Substitutions in an antibody Fv against an endolysin

Target endolysin: MMQISSNGITRLKREEGERLKAYSDSRGIPTIGVGHTGKVDGNSVASGMTITAEKSSELLKEDLQWVEDAISSLVRVPLNQNQYDALCSLIFNIGKSAFAGSTVLRQLNLKNYQAAADAFLLWKKAGKDPDILLPRRRRERALFLS

Starting Fv: VH: EVQLEQSGAELMKPGASVKISCKATGYTETFRLIEWIKQRPGHSLEWIGEIITGAGYTYYNEKVKGKVTFTADASSNTAYMQLSSLTSEDSAVYYCARFYNYNTYWGQGTTLTVSS VL: DIELTQSPATLSVTPGDSVSLSCRASQSVDNFLHWYQQKSHESPRLLIKYASQLASGIPSRFSGSGSGTDFTLSINSVETEDFGVYFCQQLYDTPLTFGGGTKLDIK

Folding the sequences together gives this model.
């Protein structure tokens, strides 16, 4: 089965941001690594916790399992590695439910790979900012098409 | 064969509006990102923005906000760019372009001359 | 906006010479950079995609290299059909931007 590549992990860390020291997210939730809120070696994330970059990558790979499961269950056409990595980045950000109803998935399952890539750009809004995610979507589209 | 065919040259007066068309043929998908690019004589290329036909998506370079409006007619596979309140700074060749199947296809260009 | 600076502005060469054209970005654009050729009175033509990949139908005497901020287009043994203007374009961030161009002239 396909897995996100090391390049895909690197690019996703760049898009999401990586912190090796625990912090509180915008909702006050203890967070570490690349948006990780689950346990780290059996311990809840708490103030003062630190991890290595290697551990952060391990946690991200674990946290990507639901993303990779979403691709496996929803995408019915062949993907190359760049396309797969780009989808991982998109789905990690917008969620499985949004992806399932997306024009990206619809076009992809018709083998309209170019149209699927273009549809990434539709997912540009966050909160009240209508375009804040567009630079990220464009980089993900570029990866998908490369 | 994949083609983008643009409308012909325009000679306009300051203050007028103009609408340039870009018709796509040879494409199999109906959902298409079309880029618009401006080139003034002796200058480089300047990205104006883009539209995805059939999706209600447009995005404009901040430098042209309020000057340019993109529309499309999915039934005729045609994208449009309207420029308003024309000035001599709008005199240029305007291109539509689409990255498709690992290549970029360009329209032939539409020359706009704004002169009093 | 990401600024692309091309050098030299003009390069005069004799057919058969080999040349390198520079494009420098104001910040990293990874490999999300294309090269275009524009001959007089024509639309641009894609030469190199994603920094180093030769576009379909482009002669192998063209090649691209670089990543991040520094990019090079190389033409091995220039032919008379290669004279024109060369532009780089980044697709990393909006607005998409082009370099100022390098004009390749016959000496």
């Amino acid at each position: 089965m396909m897995q996100i590549s090391s390049n895909g992990i690197t690019r996703l860390k760049r898009e999401e941001g990586e912190r090796l020291k625990a912090y509180s997210d915008s909702r006050g939730i203890p967070t570490i690594g690349v948006g990780h809120t689950g346990k780290v070696d059996g311990n809840s994330v708490a103030s003062g916790m630190t991890i290595t970059a290697e551990k952060s990558s391990e946690l991200l790979k674990e946290d990507l399992q639901w993303v990779e499961d979403a691709i496996s269950s929803l995408v019915r056409v062949p993907l190359n590695q760049n396309q797969y990595d780009a989808l991982c980045s998109l789905i990690f950000n917008i969620g499985k439910s949004a992806f399932a109803g997306s024009t990206v998935l619809r076009q992809l399952n018709l083998k309209n790979y170019q149209a699927a890539a273009d549809a990434f750009l539709l997912w540009k809004k966050a909160g009240k900012d209508p375009d804040i995610l567009l630079p990220r979507r464009r980089r993900e589209r570029a990866l998908f098409l490369s | 064969e994949v083609q983008l065919e643009q409308s012909g040259a325009e000679l306009m007066k300051p203050g007028a509006s103009v609408k340039i068309s870009c018709k796509a043929t040879g494409y199999t998908e109906t959902f298409r990102l079309i880029e618009w690019i401006k080139q003034r004589p002796g200058h480089s290329l300047e990205w104006i923005g883009e539209i995805i036909t059939g999706a209600g998506y447009t995005y404009y370079n901040e430098k042209v906000k309020g000057k340019v409006t993109f529309t499309a007619d999915a039934s005729s596979n045609t994208a449009y760019m309207q420029l308003s309140s024309l000035t001599s700074e709008d005199s240029a060749v305007y291109y539509c372009a689409r990255f498709y199947n690992y290549n970029t296809y360009w329209g032939q260009g539409t020359t706009l001359t704004v002169s009093s | 906006d990401i600024e692309l600076t091309q050098s030299p502005a003009t390069l005069s060469v004799t057919p058969g010479d080999s040349v390198s054209l520079s494009c420098r970005a104001s910040q990293s654009v990874d490999n999300f950079l294309h090269w275009y050729q524009q001959k007089s009175h024509e639309s641009p033509r894609l030469l190199i995609k994603y920094a180093s990949q030769l576009a379909s139908g482009i002669p192998s005497r063209f090649s691209g290299s670089g990543s991040g901020t520094d990019f090079t287009l190389s033409i091995n043994s220039v032919e008379t059909e290669d004279f024109g203007v060369y532009f780089c374009q980044q697709l990393y961030d909006t607005p998409l931007t082009f370099g100022g161009g390098t004009k390749l002239d016959i000496k």

The site was mostly helical. It combined nonpolar residues (Leu121, Leu122, Leu134, Pro135, Leu143, Leu145) with acidic Asp118 and many arginines (Arg11, Arg14, Arg138, Arg139, Arg141). Antibody residues are marked heavy or light and numbered sequentially along each chain; the others belong to the target. All structures and binding effects were computed, not measured. Each round tested a substitution on the working design, the best so far.

Round 1 made heavy Y57F in CDR-H2, and the model suggested that it left affinity far lower than before. Heavy Tyr57 had rested against Leu121, Leu122 and Lys124. Phenylalanine kept Leu121 and Lys124 but traded Leu122 for Leu134. The missing hydroxyl may have helped position the ring, although this small shift hardly explained so large a loss.

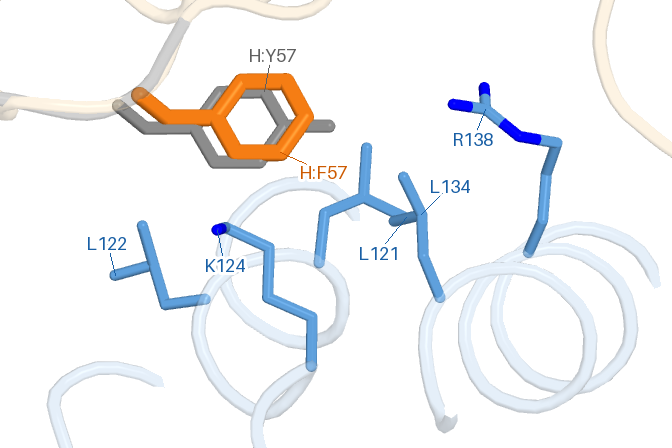
Heavy Y57F near target Leu121, Leu122, Lys124 and Leu134, with the old side chain gray, the new one orange and target residues blue. Throughout, dashed lines are the polar contacts of just the one model drawn; some don't hold up in repeat predictions, and the text doesn't count them.

In round 2, heavy Y57T probably bound far worse than the working design, according to the prediction. The model could not place this variant reliably, so its contacts were unknown. Threonine has a hydroxyl but is presumably too short to cover the leucines as tyrosine did.

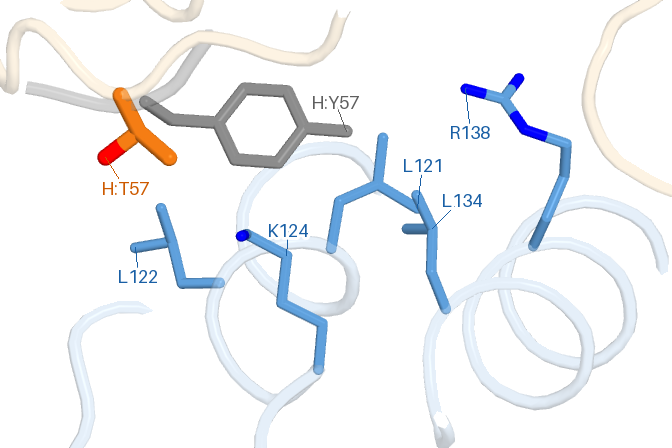
Heavy Y57T laid onto the earlier design's pose, near target Leu121, Leu122 and Lys124.

Carrying heavy Y57A in round 3, the antibody was expected to attach less firmly. Alanine only grazed Leu122 and gave up Leu121 and Lys124. Why it cost less than phenylalanine or threonine was unclear, but the position seemed to need both ring and hydroxyl. Heavy Tyr57 stayed.

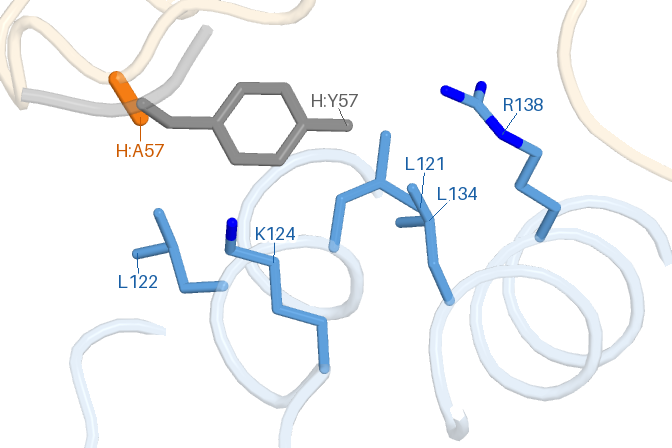
Heavy Y57A near target Leu121, Leu122 and Lys124.

Round 4 tried light F32Q in CDR-L1, and predicted affinity fell sharply. Light Phe32 had covered Arg139, Ala142 and Leu143, whereas glutamine touched only Arg139. Heavy Leu33 also lost its backbone hydrogen bond to Asp118, and heavy Phe99 left Leu145. A flexible, polar amide was probably a poor replacement for a ring on this largely nonpolar patch.

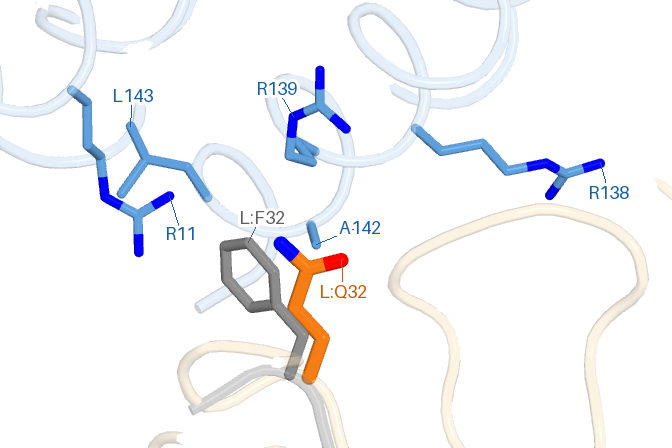
Light F32Q near target Arg139, Ala142 and Leu143.

In round 5, heavy E50K in CDR-H2 was predicted to bind far worse than the working design. Heavy Glu50 had formed a salt bridge with Arg138, and the variant had no dependable modelled position. Reversing the charge likely turned attraction into repulsion.

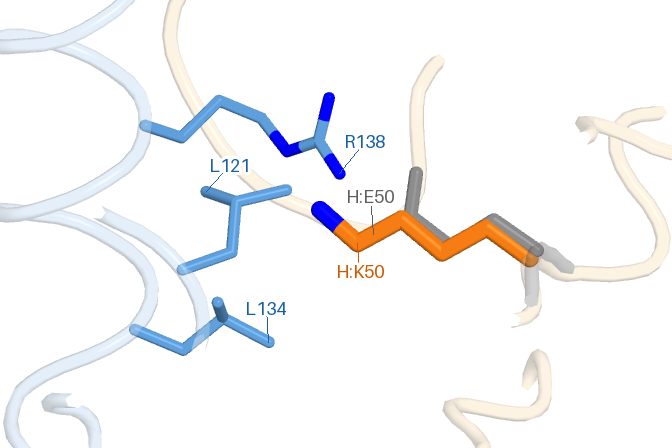
Heavy E50K laid onto the earlier design's pose, near target Leu121, Leu134 and Arg138.

With light L96F in CDR-L3, round 6 gave an antibody expected to attach much less firmly. Light Leu96 had also lain against Arg138. Again the modelled complex was uncertain, so crowding by the larger, stiffer ring was only a possible explanation. The starting Fv remained the working design.

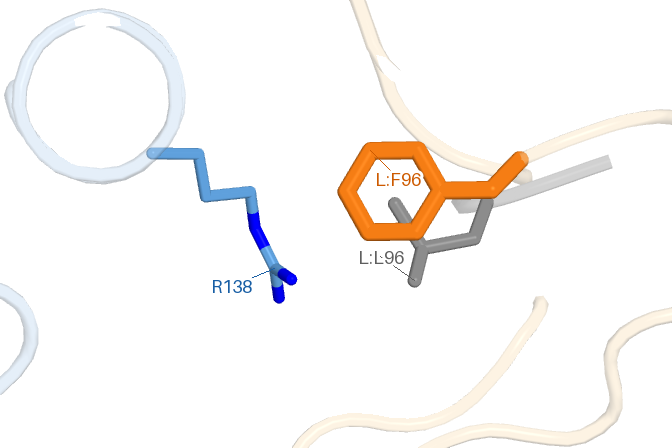
Light L96F beside target Arg138.

Round 7 made heavy F99E in CDR-H3, which the model suggested raised affinity. Heavy Phe99 had contacted Leu145 and made a backbone hydrogen bond to Gln114. Glutamate gave up both, though it still leaned on Gln114, and it formed a salt bridge with Arg141. The heavy Leu33 hydrogen bond to Asp118 disappeared too. Pairing with the arginine apparently outweighed these losses, and heavy F99E entered the working design.

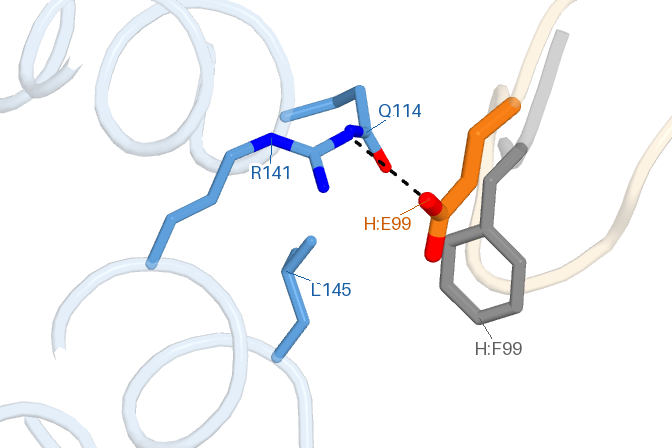
Heavy F99E among target Gln114, Arg141 and Leu145.

In round 8, heavy L33A in CDR-H1 probably bound far worse in the model than this new working design. Heavy Leu33 had touched Asp118 and Leu121. Alanine lost Leu121 but regained the backbone hydrogen bond to Asp118, while heavy Ile52 reached Leu121 and light Asn31 hydrogen-bonded to Arg11. However, heavy Phe31 left Leu122, light Phe32 left Leu143 and light Tyr50 left Leu145. The new contacts seemingly could not repay looser packing across both chains, and leucine stayed.

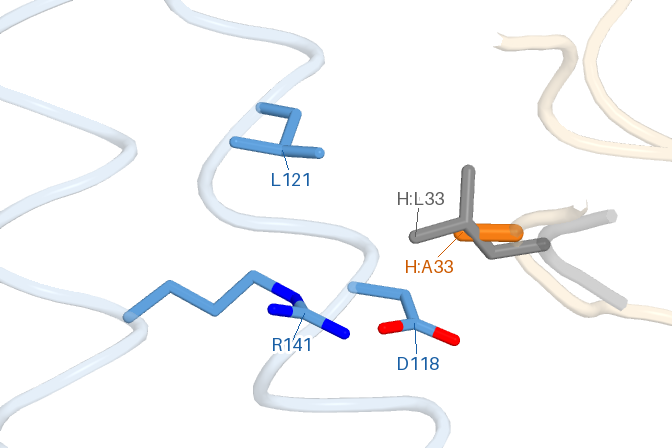
Heavy L33A near target Asp118, Leu121 and Arg141.

Carrying heavy E29V in round 9, the antibody was expected to attach about as firmly as before. In the working design, heavy Glu29 of CDR-H1 merely brushed Asn112, and valine made no consistent contact. This peripheral position seemed to contribute little, and the substitution was not kept.

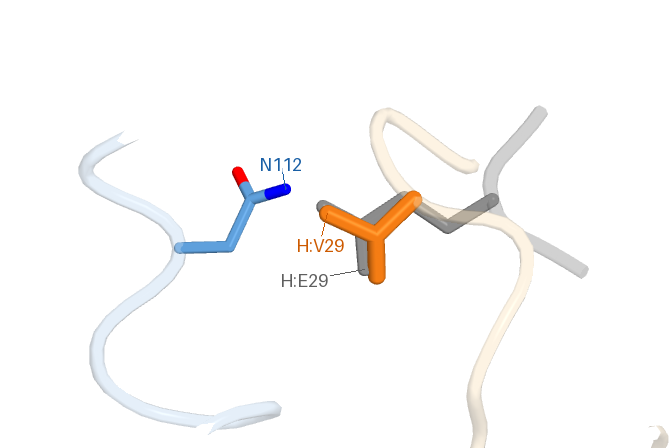
Heavy E29V near target Asn112.

Round 10 tried light T94Y in CDR-L3, and predicted affinity rose. Light Thr94 had contacted Leu134 and Arg138. Tyrosine kept both and extended to Pro135, while heavy Glu35 gained a salt bridge with Arg138. Aromatic rings pack well against proline and arginine, so the benefit may have come from fuller coverage, the added bridge or both. Light T94Y joined heavy F99E in the working design.

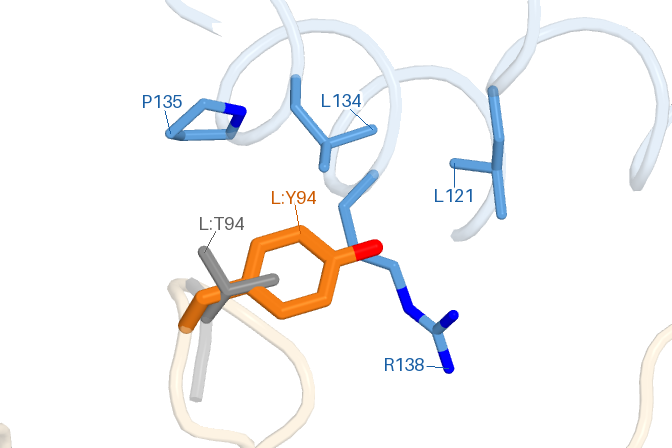
Light T94Y near target Leu134, Pro135 and Arg138.

In round 11, heavy Y59F in CDR-H2 was predicted to bind about the same as the working design. Both rings sat against Asp131 and Leu134. Unlike at heavy position 57, the hydroxyl appeared dispensable, but removing it brought no gain and tyrosine stayed.

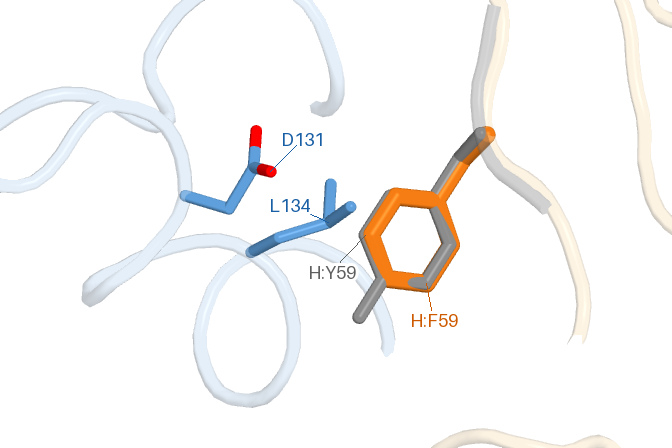
Heavy Y59F beside target Asp131 and Leu134.

With light Y92E in CDR-L3, round 12 gave an antibody expected to attach less firmly. Light Tyr92 had lain along Arg139 and hydrogen-bonded to it through the backbone. Glutamate still touched Arg139 but lost that bond and formed no salt bridge, and light Tyr94 slipped off Pro135. An acid near an arginine was apparently not enough without suitable geometry, so the substitution was dropped.

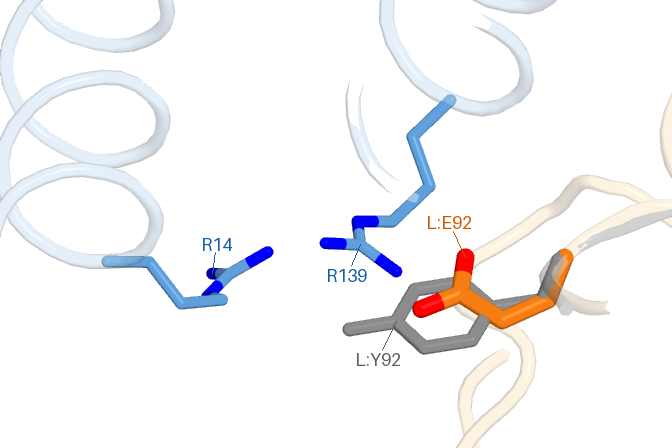
Light Y92E near target Arg14 and Arg139.

Round 13 made heavy Y100R in CDR-H3, and the model suggested that affinity stayed about where it was. Heavy Tyr100 had rested on Gln114, which arginine hardly reached. That contact was probably of little value, and the working design was unchanged.

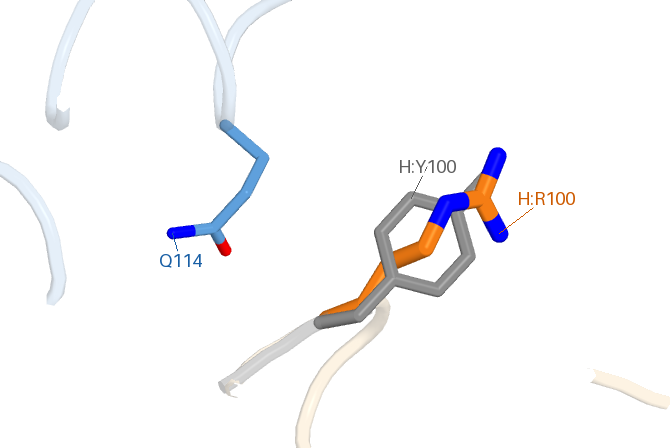
Heavy Y100R beside target Gln114.

In round 14, heavy E99D probably bound about the same as the working design, by the model's estimate. The shorter aspartate preserved the salt bridge with Arg141, although heavy Tyr100 lost touch with Gln114. Charge seemed to matter more here than length, and glutamate was retained.

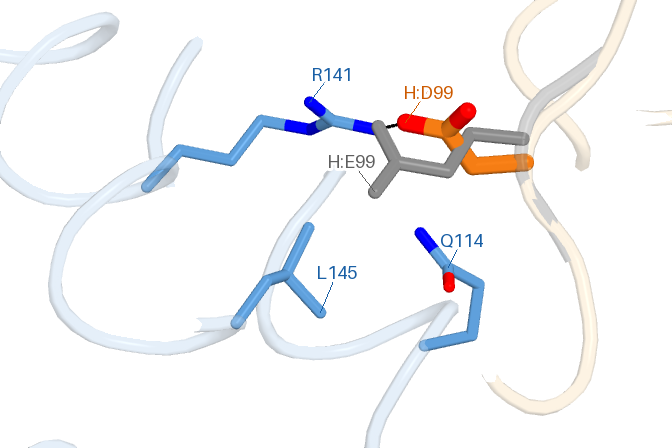
Heavy E99D among target Gln114, Arg141 and Leu145.

The best design carried heavy F99E + light T94Y. It was predicted to bind better than the starting Fv, with a confidently modelled interface.

Final Fv: VH: EVQLEQSGAELMKPGASVKISCKATGYTETFRLIEWIKQRPGHSLEWIGEIITGAGYTYYNEKVKGKVTFTADASSNTAYMQLSSLTSEDSAVYYCAREYNYNTYWGQGTTLTVSS VL: DIELTQSPATLSVTPGDSVSLSCRASQSVDNFLHWYQQKSHESPRLLIKYASQLASGIPSRFSGSGSGTDFTLSINSVETEDFGVYFCQQLYDYPLTFGGGTKLDIK

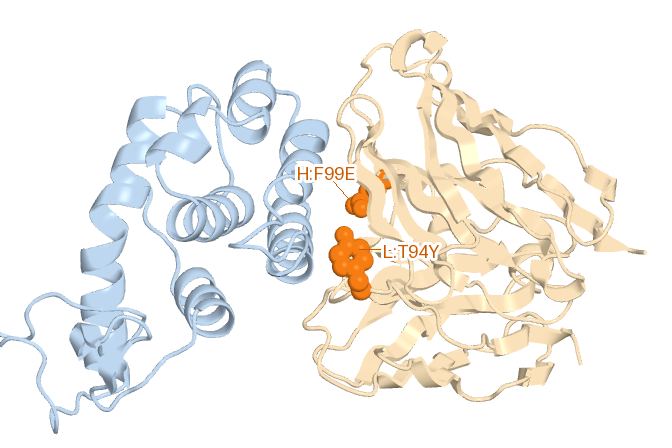
The whole final complex, with the target pale blue, the antibody pale orange and the side chains that differ from the start as orange spheres.

Overall, the predictions favored acids placed to pair with the target's arginines: glutamate or aspartate at heavy 99 for Arg141, and heavy Glu50, joined by heavy Glu35, for Arg138. Light Asp30 bridged to Arg11 and Arg14 but was never varied. They also favored close packing, with heavy Tyr57 and heavy Leu33 around Leu121, light Phe32 on Ala142 and Leu143, light Tyr92 along Arg139, light Tyr94 over Leu134 and Pro135, and light Leu96 against Arg138.

Heavy positions 29, 59 and 100 tolerated the substitutions tried. The predictions argued against a positive charge facing Arg138, a larger ring at light 96, trimming heavy Leu33 or heavy Tyr57, even by the latter's hydroxyl alone, and exchanging the rings at light 32 and 92 for polar side chains.